# Shaping a nanobody against a Burkholderia Hpt domain

An arginine stands among acidic side chains on a largely helical face of our target, an Hpt domain-containing protein from Burkholderia cenocepacia. The binder is a nanobody. The structures and binding outcomes here all come from a model, and none has been measured.

Target sequence: MHALLEKSLTQSLAGARDAVARNDINALRHELHSLRGAFATIHEHAVADAVGALQALVHEGDMVSFDARLAEVERLAREALRRRATQTPSV

Starting nanobody: QVQLQESGGGLVQAGGSLRLSCAASGSIGSNSPWTWYRQAPGKQREWVATMLRTGRPIYASSVEGRFTLSRDNAKNTVYLQMNSLKPEDTAVYYCNLLNKGRSYWGQGTQVTVSS

Structure prediction before any mutation:
Amino acid sequence: MHALLEKSLTQSLAGARDAVARNDINALRHELHSLRGAFATIHEHAVADAVGALQALVHEGDMVSFDARLAEVERLAREALRRRATQTPSV
Amino acid sequence: QVQLQESGGGLVQAGGSLRLSCAASGSIGSNSPWTWYRQAPGKQREWVATMLRTGRPIYASSVEGRFTLSRDNAKNTVYLQMNSLKPEDTAVYYCNLLNKGRSYWGQGTQVTVSS
Repeated sequence: MHALLEKSLTQSLAGARDAVARNDINALRHELHSLRGAFATIHEHAVADAVGALQALVHEGDMVSFDARLAEVERLAREALRRRATQTPSV
Repeated sequence: QVQLQESGGGLVQAGGSLRLSCAASGSIGSNSPWTWYRQAPGKQREWVATMLRTGRPIYASSVEGRFTLSRDNAKNTVYLQMNSLKPEDTAVYYCNLLNKGRSYWGQGTQVTVSS
């Protein structure tokens, strides 16, 4: 379960970074939507909200701020998954 | 080259209000995104609110409707008005500014909400 979540996160972030490099905003929106939904599904709403803030930066075309904030959101997301891997699954 | 100073924290009873300030010194770009984070003891840092470049505020679901961002461009300052405070809002609140892609952090201000 948690290894699949970590792999999915890595794939989504790689997809998002690739979309940025190609200037493919539609692909980027798709990746962020999927990522937000994935964290909401596992009840990591603080992380899901942080991804929502990334979506807002994309919507406004602020890609410099997006790049700077993406690394922080990745850190928060990985910390959340590590916490879950060392704990009983949340109810 | 940017320094941030948070202020306005303190002790308040549940249901009360506080206004936090984050003042920037140094050279900043106009309309840089300003963000508030918070961190309770033993917990992961949590995004709270962002003032986007356009001036549009966005909020985490846990604070929407209770917290309000505003800014004073003449003072290079953003404010976080926190109403209907709950014990769950107890944390150190940090201001963050993205200026030309660089991230700057303040030292934090303590907010404690007693039940």

Numbering is sequential along each chain, with no antibody scheme. The arginine is the target's R69, near a loop carrying D62, V64 and S65. Each round mutates the nanobody that is best so far, the incumbent.

## Round 1: What do N96->D and G101->A do?

In CDR3, N96 hydrogen-bonds to the target's R69, while G101 grazes its V64 and A68.

Prediction: The variant is far less likely to bind, by the model, and the starting design stays. No reliable pose emerges, so contacts cannot explain the loss or apportion the blame.

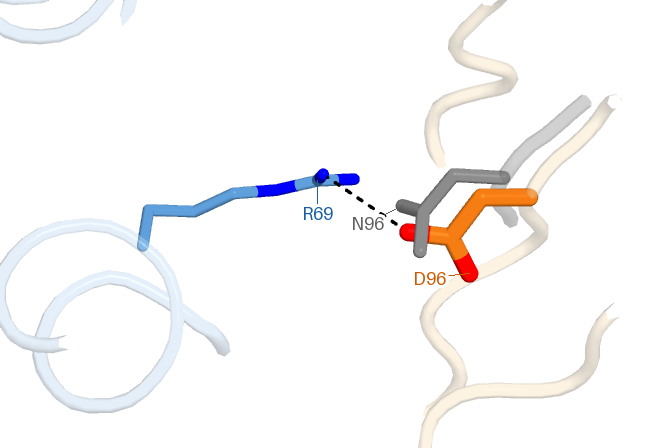
N96->D beside the target's R69, with the old side chain gray, the new one orange and target residues blue. The close-ups each come from a single predicted structure, whose polar contacts are dashed; only those that persist from model to model count as bonds in the text.

## Round 2: How does R53->K fare?

R53 in CDR2 rests against the target's D62 and forms a salt bridge with it.

Prediction: This is a better predicted binder and becomes the incumbent. K53 still lies against D62, though without the bridge in this pose, and the nanobody's W47 loses the target's A50. These contacts do not explain the gain.

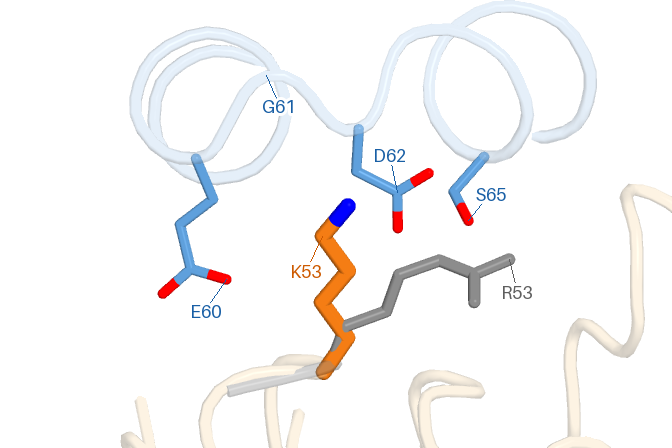
R53->K with the target's E60, G61, D62 and S65.

## Round 3: What comes of T54->S and L98->V?

T54 in CDR2 touches and hydrogen-bonds to the target's E60. L98 in CDR3 lies against its S65, A68 and R69.

Prediction: Predicted binding is stronger, and both mutations carry forward. S54 bonds to E60 through side chain and backbone, while V98 keeps leucine's partners. The nanobody's P33 and T35 reach the target's S65 and R69, and its Y37 shifts from R69 to E72. Smaller side chains may let the surfaces settle together, but neither mutation can be credited alone.

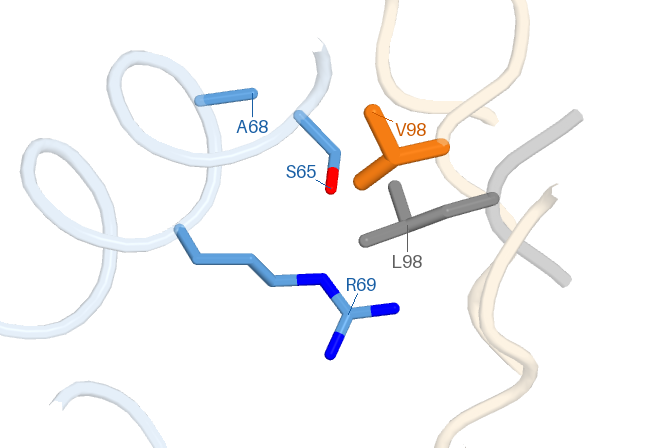
L98->V with the target's S65, A68 and R69.

## Round 4: What happens with P33->R and S103->E?

P33 in CDR1 touches the target's S65. S103 in CDR3 has no lasting contact.

Prediction: The pair is predicted to be advantageous, giving a new incumbent. R33 lies along the target's L57 and D62, forms a salt bridge with D62 and hydrogen-bonds to the backbone of V64. E103 touches S65 and bridges to R69. Each new charge meets its opposite, a plausible source of the shared gain.

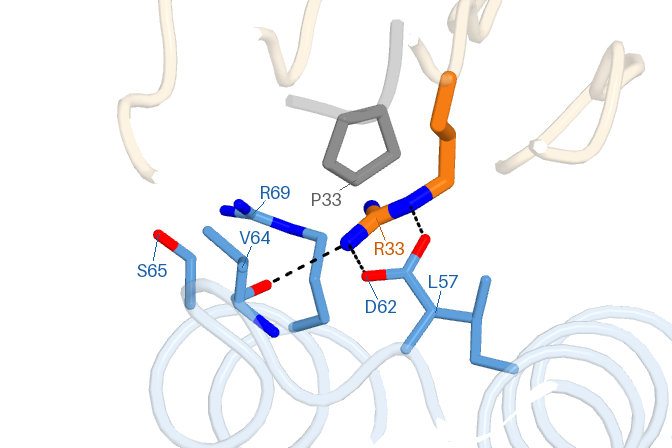
P33->R with the target's L57, D62, V64, S65 and R69.

## Round 5: What do S54->K and E103->H bring?

S54 hydrogen-bonds to the target's E60, while E103 touches S65 and pairs with R69.

Prediction: Predicted binding is much weaker, and the incumbent stays. The model finds no convincing pose. Removing the acid that faces R69 may contribute, but the lysine could matter too.

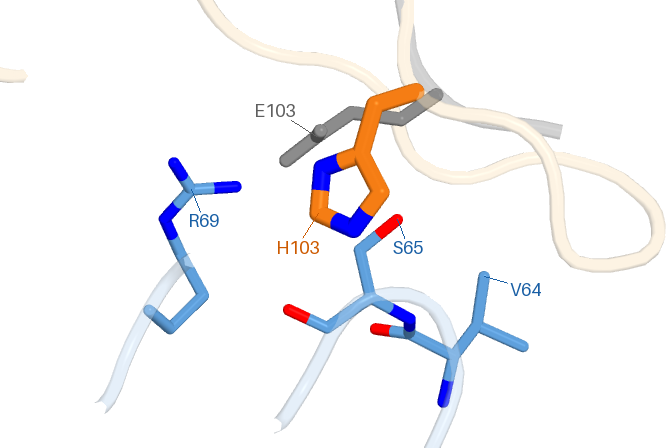
E103->H, laid onto the earlier design's pose, with the target's V64, S65 and R69.

## Round 6: How do R33->Y and I58->P fare?

R33 engages the target's L57, D62 and V64. I58 in CDR2 rests on its A53.

Prediction: This is a far poorer predicted binder and is dropped. Y33 hydrogen-bonds to D62 and touches the loop, but offers no salt bridge. P58 only brushes the target's A56. Either the lost charge or the looser packing could be responsible.

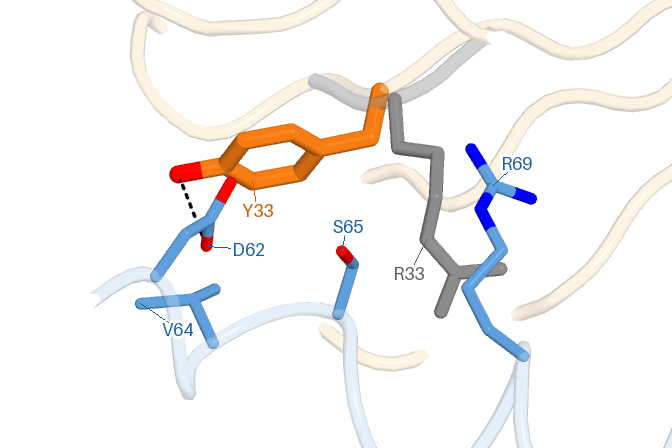
R33->Y, with the old binder laid onto the new pose, beside the target's D62, V64, S65 and R69.

## Round 7: What does R33->E do?

This reverses the charge of the CDR1 side chain paired with the target's D62.

Prediction: The mutation is predicted to be severely damaging, so R33 stays. E33 bridges to the target's R69 and hydrogen-bonds to S65, but sits near the like-charged D62 and loses L57 and V64. The new bridge apparently cannot make up for that.

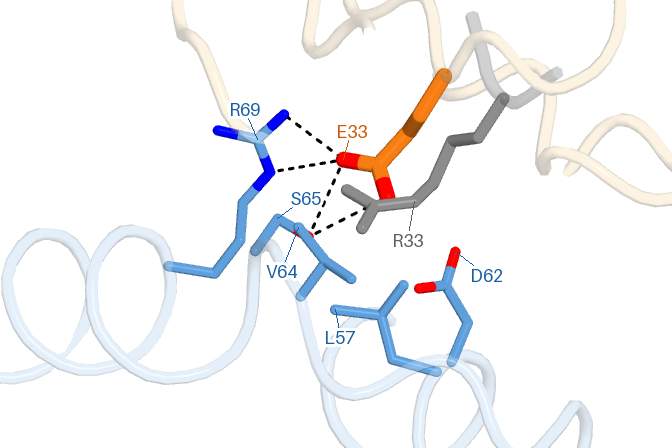
R33->E with the target's L57, D62, V64, S65 and R69.

## Round 8: What follows from S54->Y and N96->Y?

S54 hydrogen-bonds to the target's E60, and N96 by now only skims R69.

Prediction: The pair is predicted to be tolerated, with no clear gain, and the incumbent remains. Y54 leans on E60 without serine's hydrogen bonds, while Y96 touches and bonds to R69. Both positions seem to have room for a ring, though a gain and a loss could be cancelling.

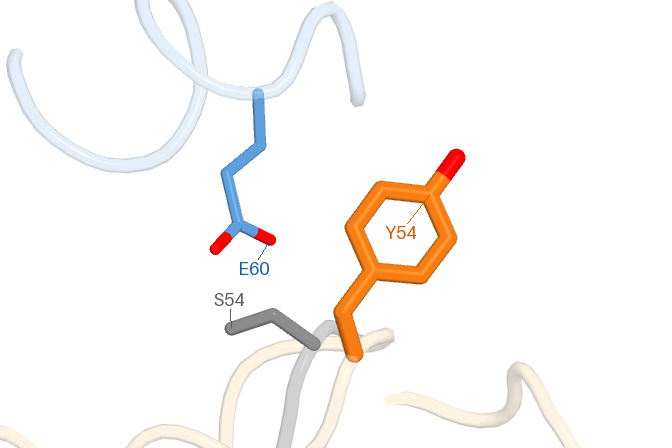
S54->Y with the target's E60.

## Round 9: How does E103->L fare?

E103 in CDR3 touches the target's S65 and forms a salt bridge with R69.

Prediction: The variant is less likely to bind, by the model, so E103 is kept. Leucine hardly reaches S65 and cannot pair with R69, which now lies near the nanobody's positive R33. This single mutation suggests that the acid itself contributes.

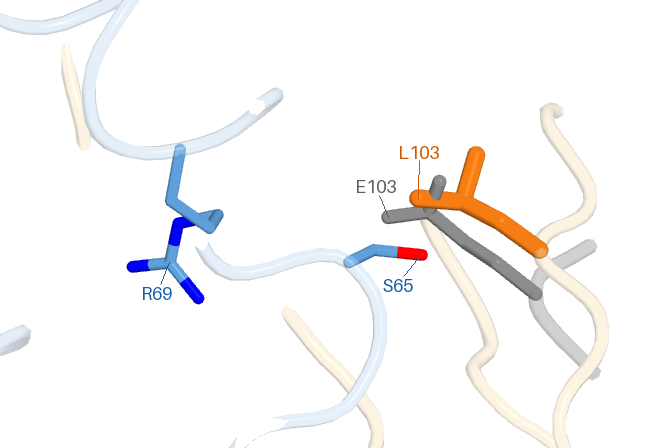
E103->L with the target's S65 and R69.

## Round 10: What comes of R33->Q and I58->F?

R33 binds the target's L57, D62 and V64 in the model, and I58 touches its A53.

Prediction: Predicted binding is far weaker, and neither mutation is kept. Q33 turns to the target's S65 and R69, while F58 spreads over G52, A53 and A56. Leaving D62 is a likely cost, but the phenylalanine's own effect is unknown.

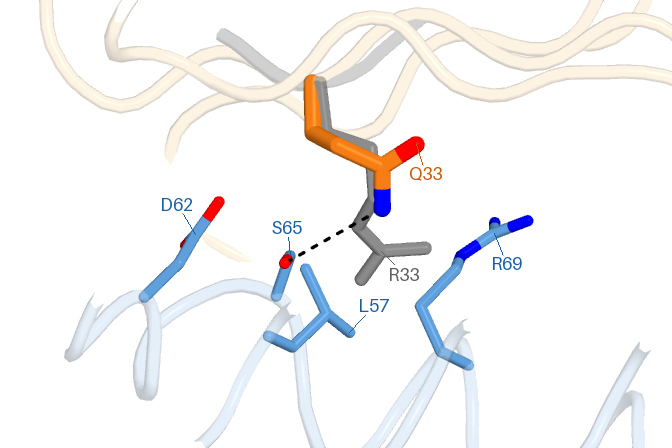
R33->Q, with the old binder laid onto the new pose, beside the target's L57, D62, S65 and R69.

## Round 11: What does R102->M do?

R102 in CDR3 makes only glancing contact with the target's V64.

Prediction: Predicted binding is about the same, and the incumbent stands. M102 has no persistent partner, so this position probably lies outside the working interface.

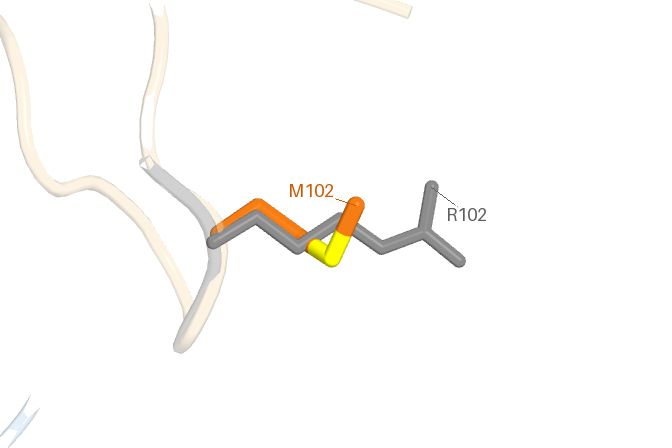
R102->M, with no target residue close enough to draw.

## Round 12: What happens with R33->K?

Lysine has the same charge as R33, which touches the target's L57, bridges to D62 and bonds to the V64 backbone.

Prediction: This is a much poorer predicted binder and is set aside. K33 keeps L57 and the salt bridge, but loses the backbone bond and the packing against D62. Charge alone seems insufficient: arginine's broad guanidinium group can serve several partners at once.

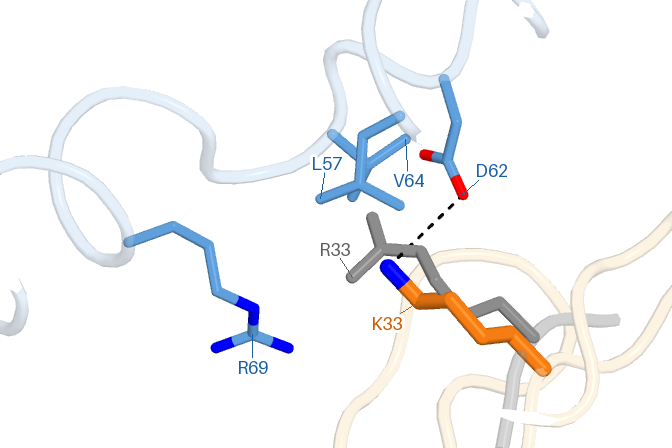
R33->K with the target's L57, D62, V64 and R69.

## Round 13: How does V98->M fare?

In the incumbent, V98 of CDR3 sits against the target's V64.

Prediction: Predicted binding is weaker, so valine stays. M98 still touches V64, but the nanobody's K53 loses its backbone bond to the target's E60, and E103 leaves S65. The longer side chain may nudge its neighbours out of place.

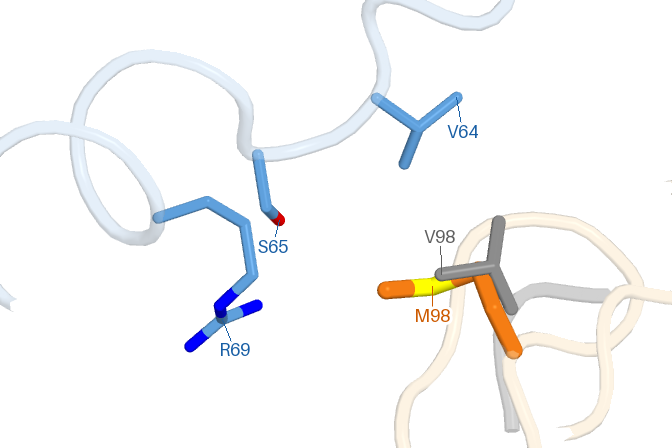
V98->M with the target's V64, S65 and R69.

## Round 14: What do R33->M and S54->T bring?

R33 contacts the target's L57, D62 and V64, while S54 bonds to E60.

Prediction: The pair is predicted to be highly damaging and is discarded. M33 touches L57 and S65 but makes no polar bonds. T54 keeps a side-chain bond to E60 and loses the backbone one. Earlier rounds point toward position 33, though this one cannot separate the two.

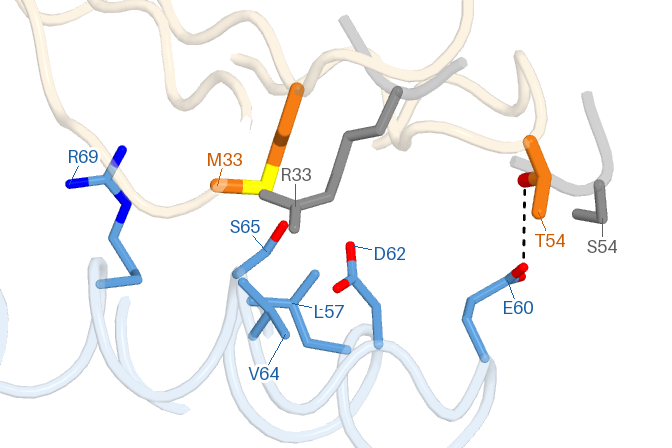
R33->M and S54->T with the target's L57, E60, D62, V64, S65 and R69.

## Round 15: What does R33->Y do alone?

Tyrosine again replaces the arginine facing the target's L57, D62 and V64, now with I58 intact.

Prediction: The variant is much less likely to bind, by the model, and R33 remains. Y33 touches the target's L57, D62 and R69 and even bonds to the V64 backbone, but has no salt bridge. Together with lysine, it suggests that this position needs both the charge and the backbone bond.

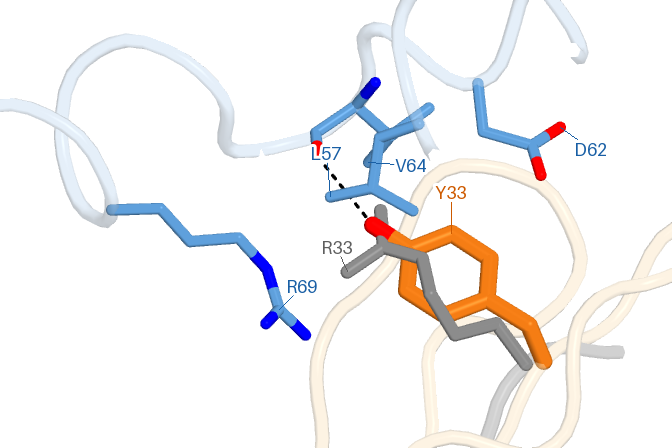
R33->Y with the target's L57, D62, V64 and R69.

## Round 16: How does S54->A fare?

S54 in CDR2 bonds to the target's E60 through its hydroxyl and its backbone.

Prediction: The mutation is predicted to be tolerated but no better, so the incumbent holds. A54 keeps the backbone bond, which suggests that the hydroxyl is dispensable.

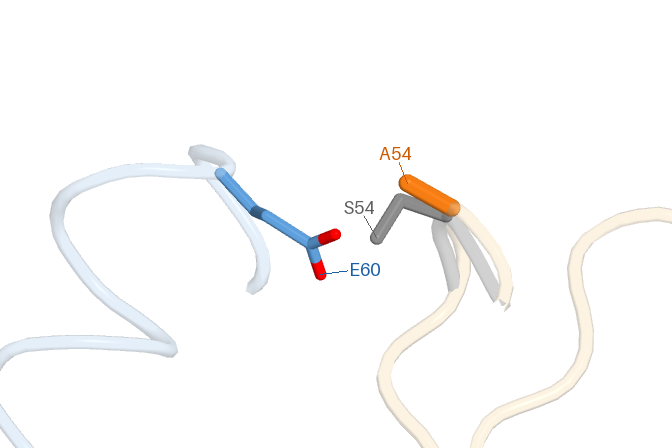
S54->A with the target's E60.

## What this target wants

The best design comes from round 4. It carries P33->R, R53->K, T54->S, L98->V and S103->E, and is a far better predicted binder than the start, with a confidently modelled interface.

Final nanobody: QVQLQESGGGLVQAGGSLRLSCAASGSIGSNSRWTWYRQAPGKQREWVATMLKSGRPIYASSVEGRFTLSRDNAKNTVYLQMNSLKPEDTAVYYCNLVNKGREYWGQGTQVTVSS

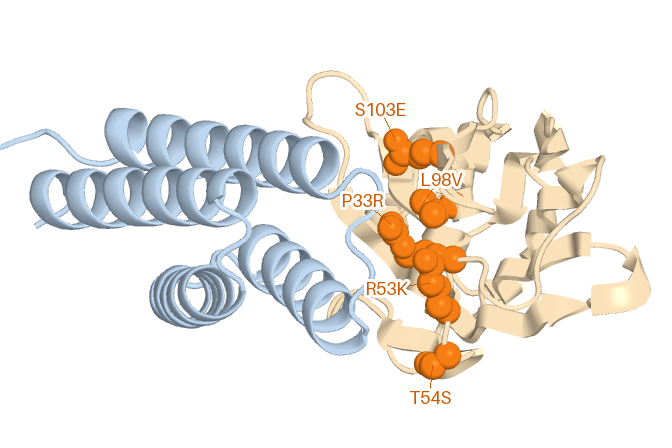
The final complex, target pale blue and binder pale orange, with side chains that differ from the start as orange spheres.

Above all, the predictions favor arginine at nanobody position 33, pairing with the target's D62 and bonding to the V64 backbone. They also favor an acid at 103 facing R69, lysine at 53, which bridges to D62 in the final model, and a compact valine at 98 against V64. Position 54, beside the target's E60, accepts serine or alanine, and 102 appears to matter little.

The nanobody's L52 and I58 cover the target's A56 and A53. Its framework adds W47 and S61 at D49, and R45 paired with E72. Apart from I58, changed only alongside R33, these supporting residues are untested.

The predictions argue against replacing R33, even with lysine, against leucine at 103 and against methionine at 98. The pairs N96->D with G101->A and S54->K with E103->H are also best avoided, since neither yields a credible modelled complex.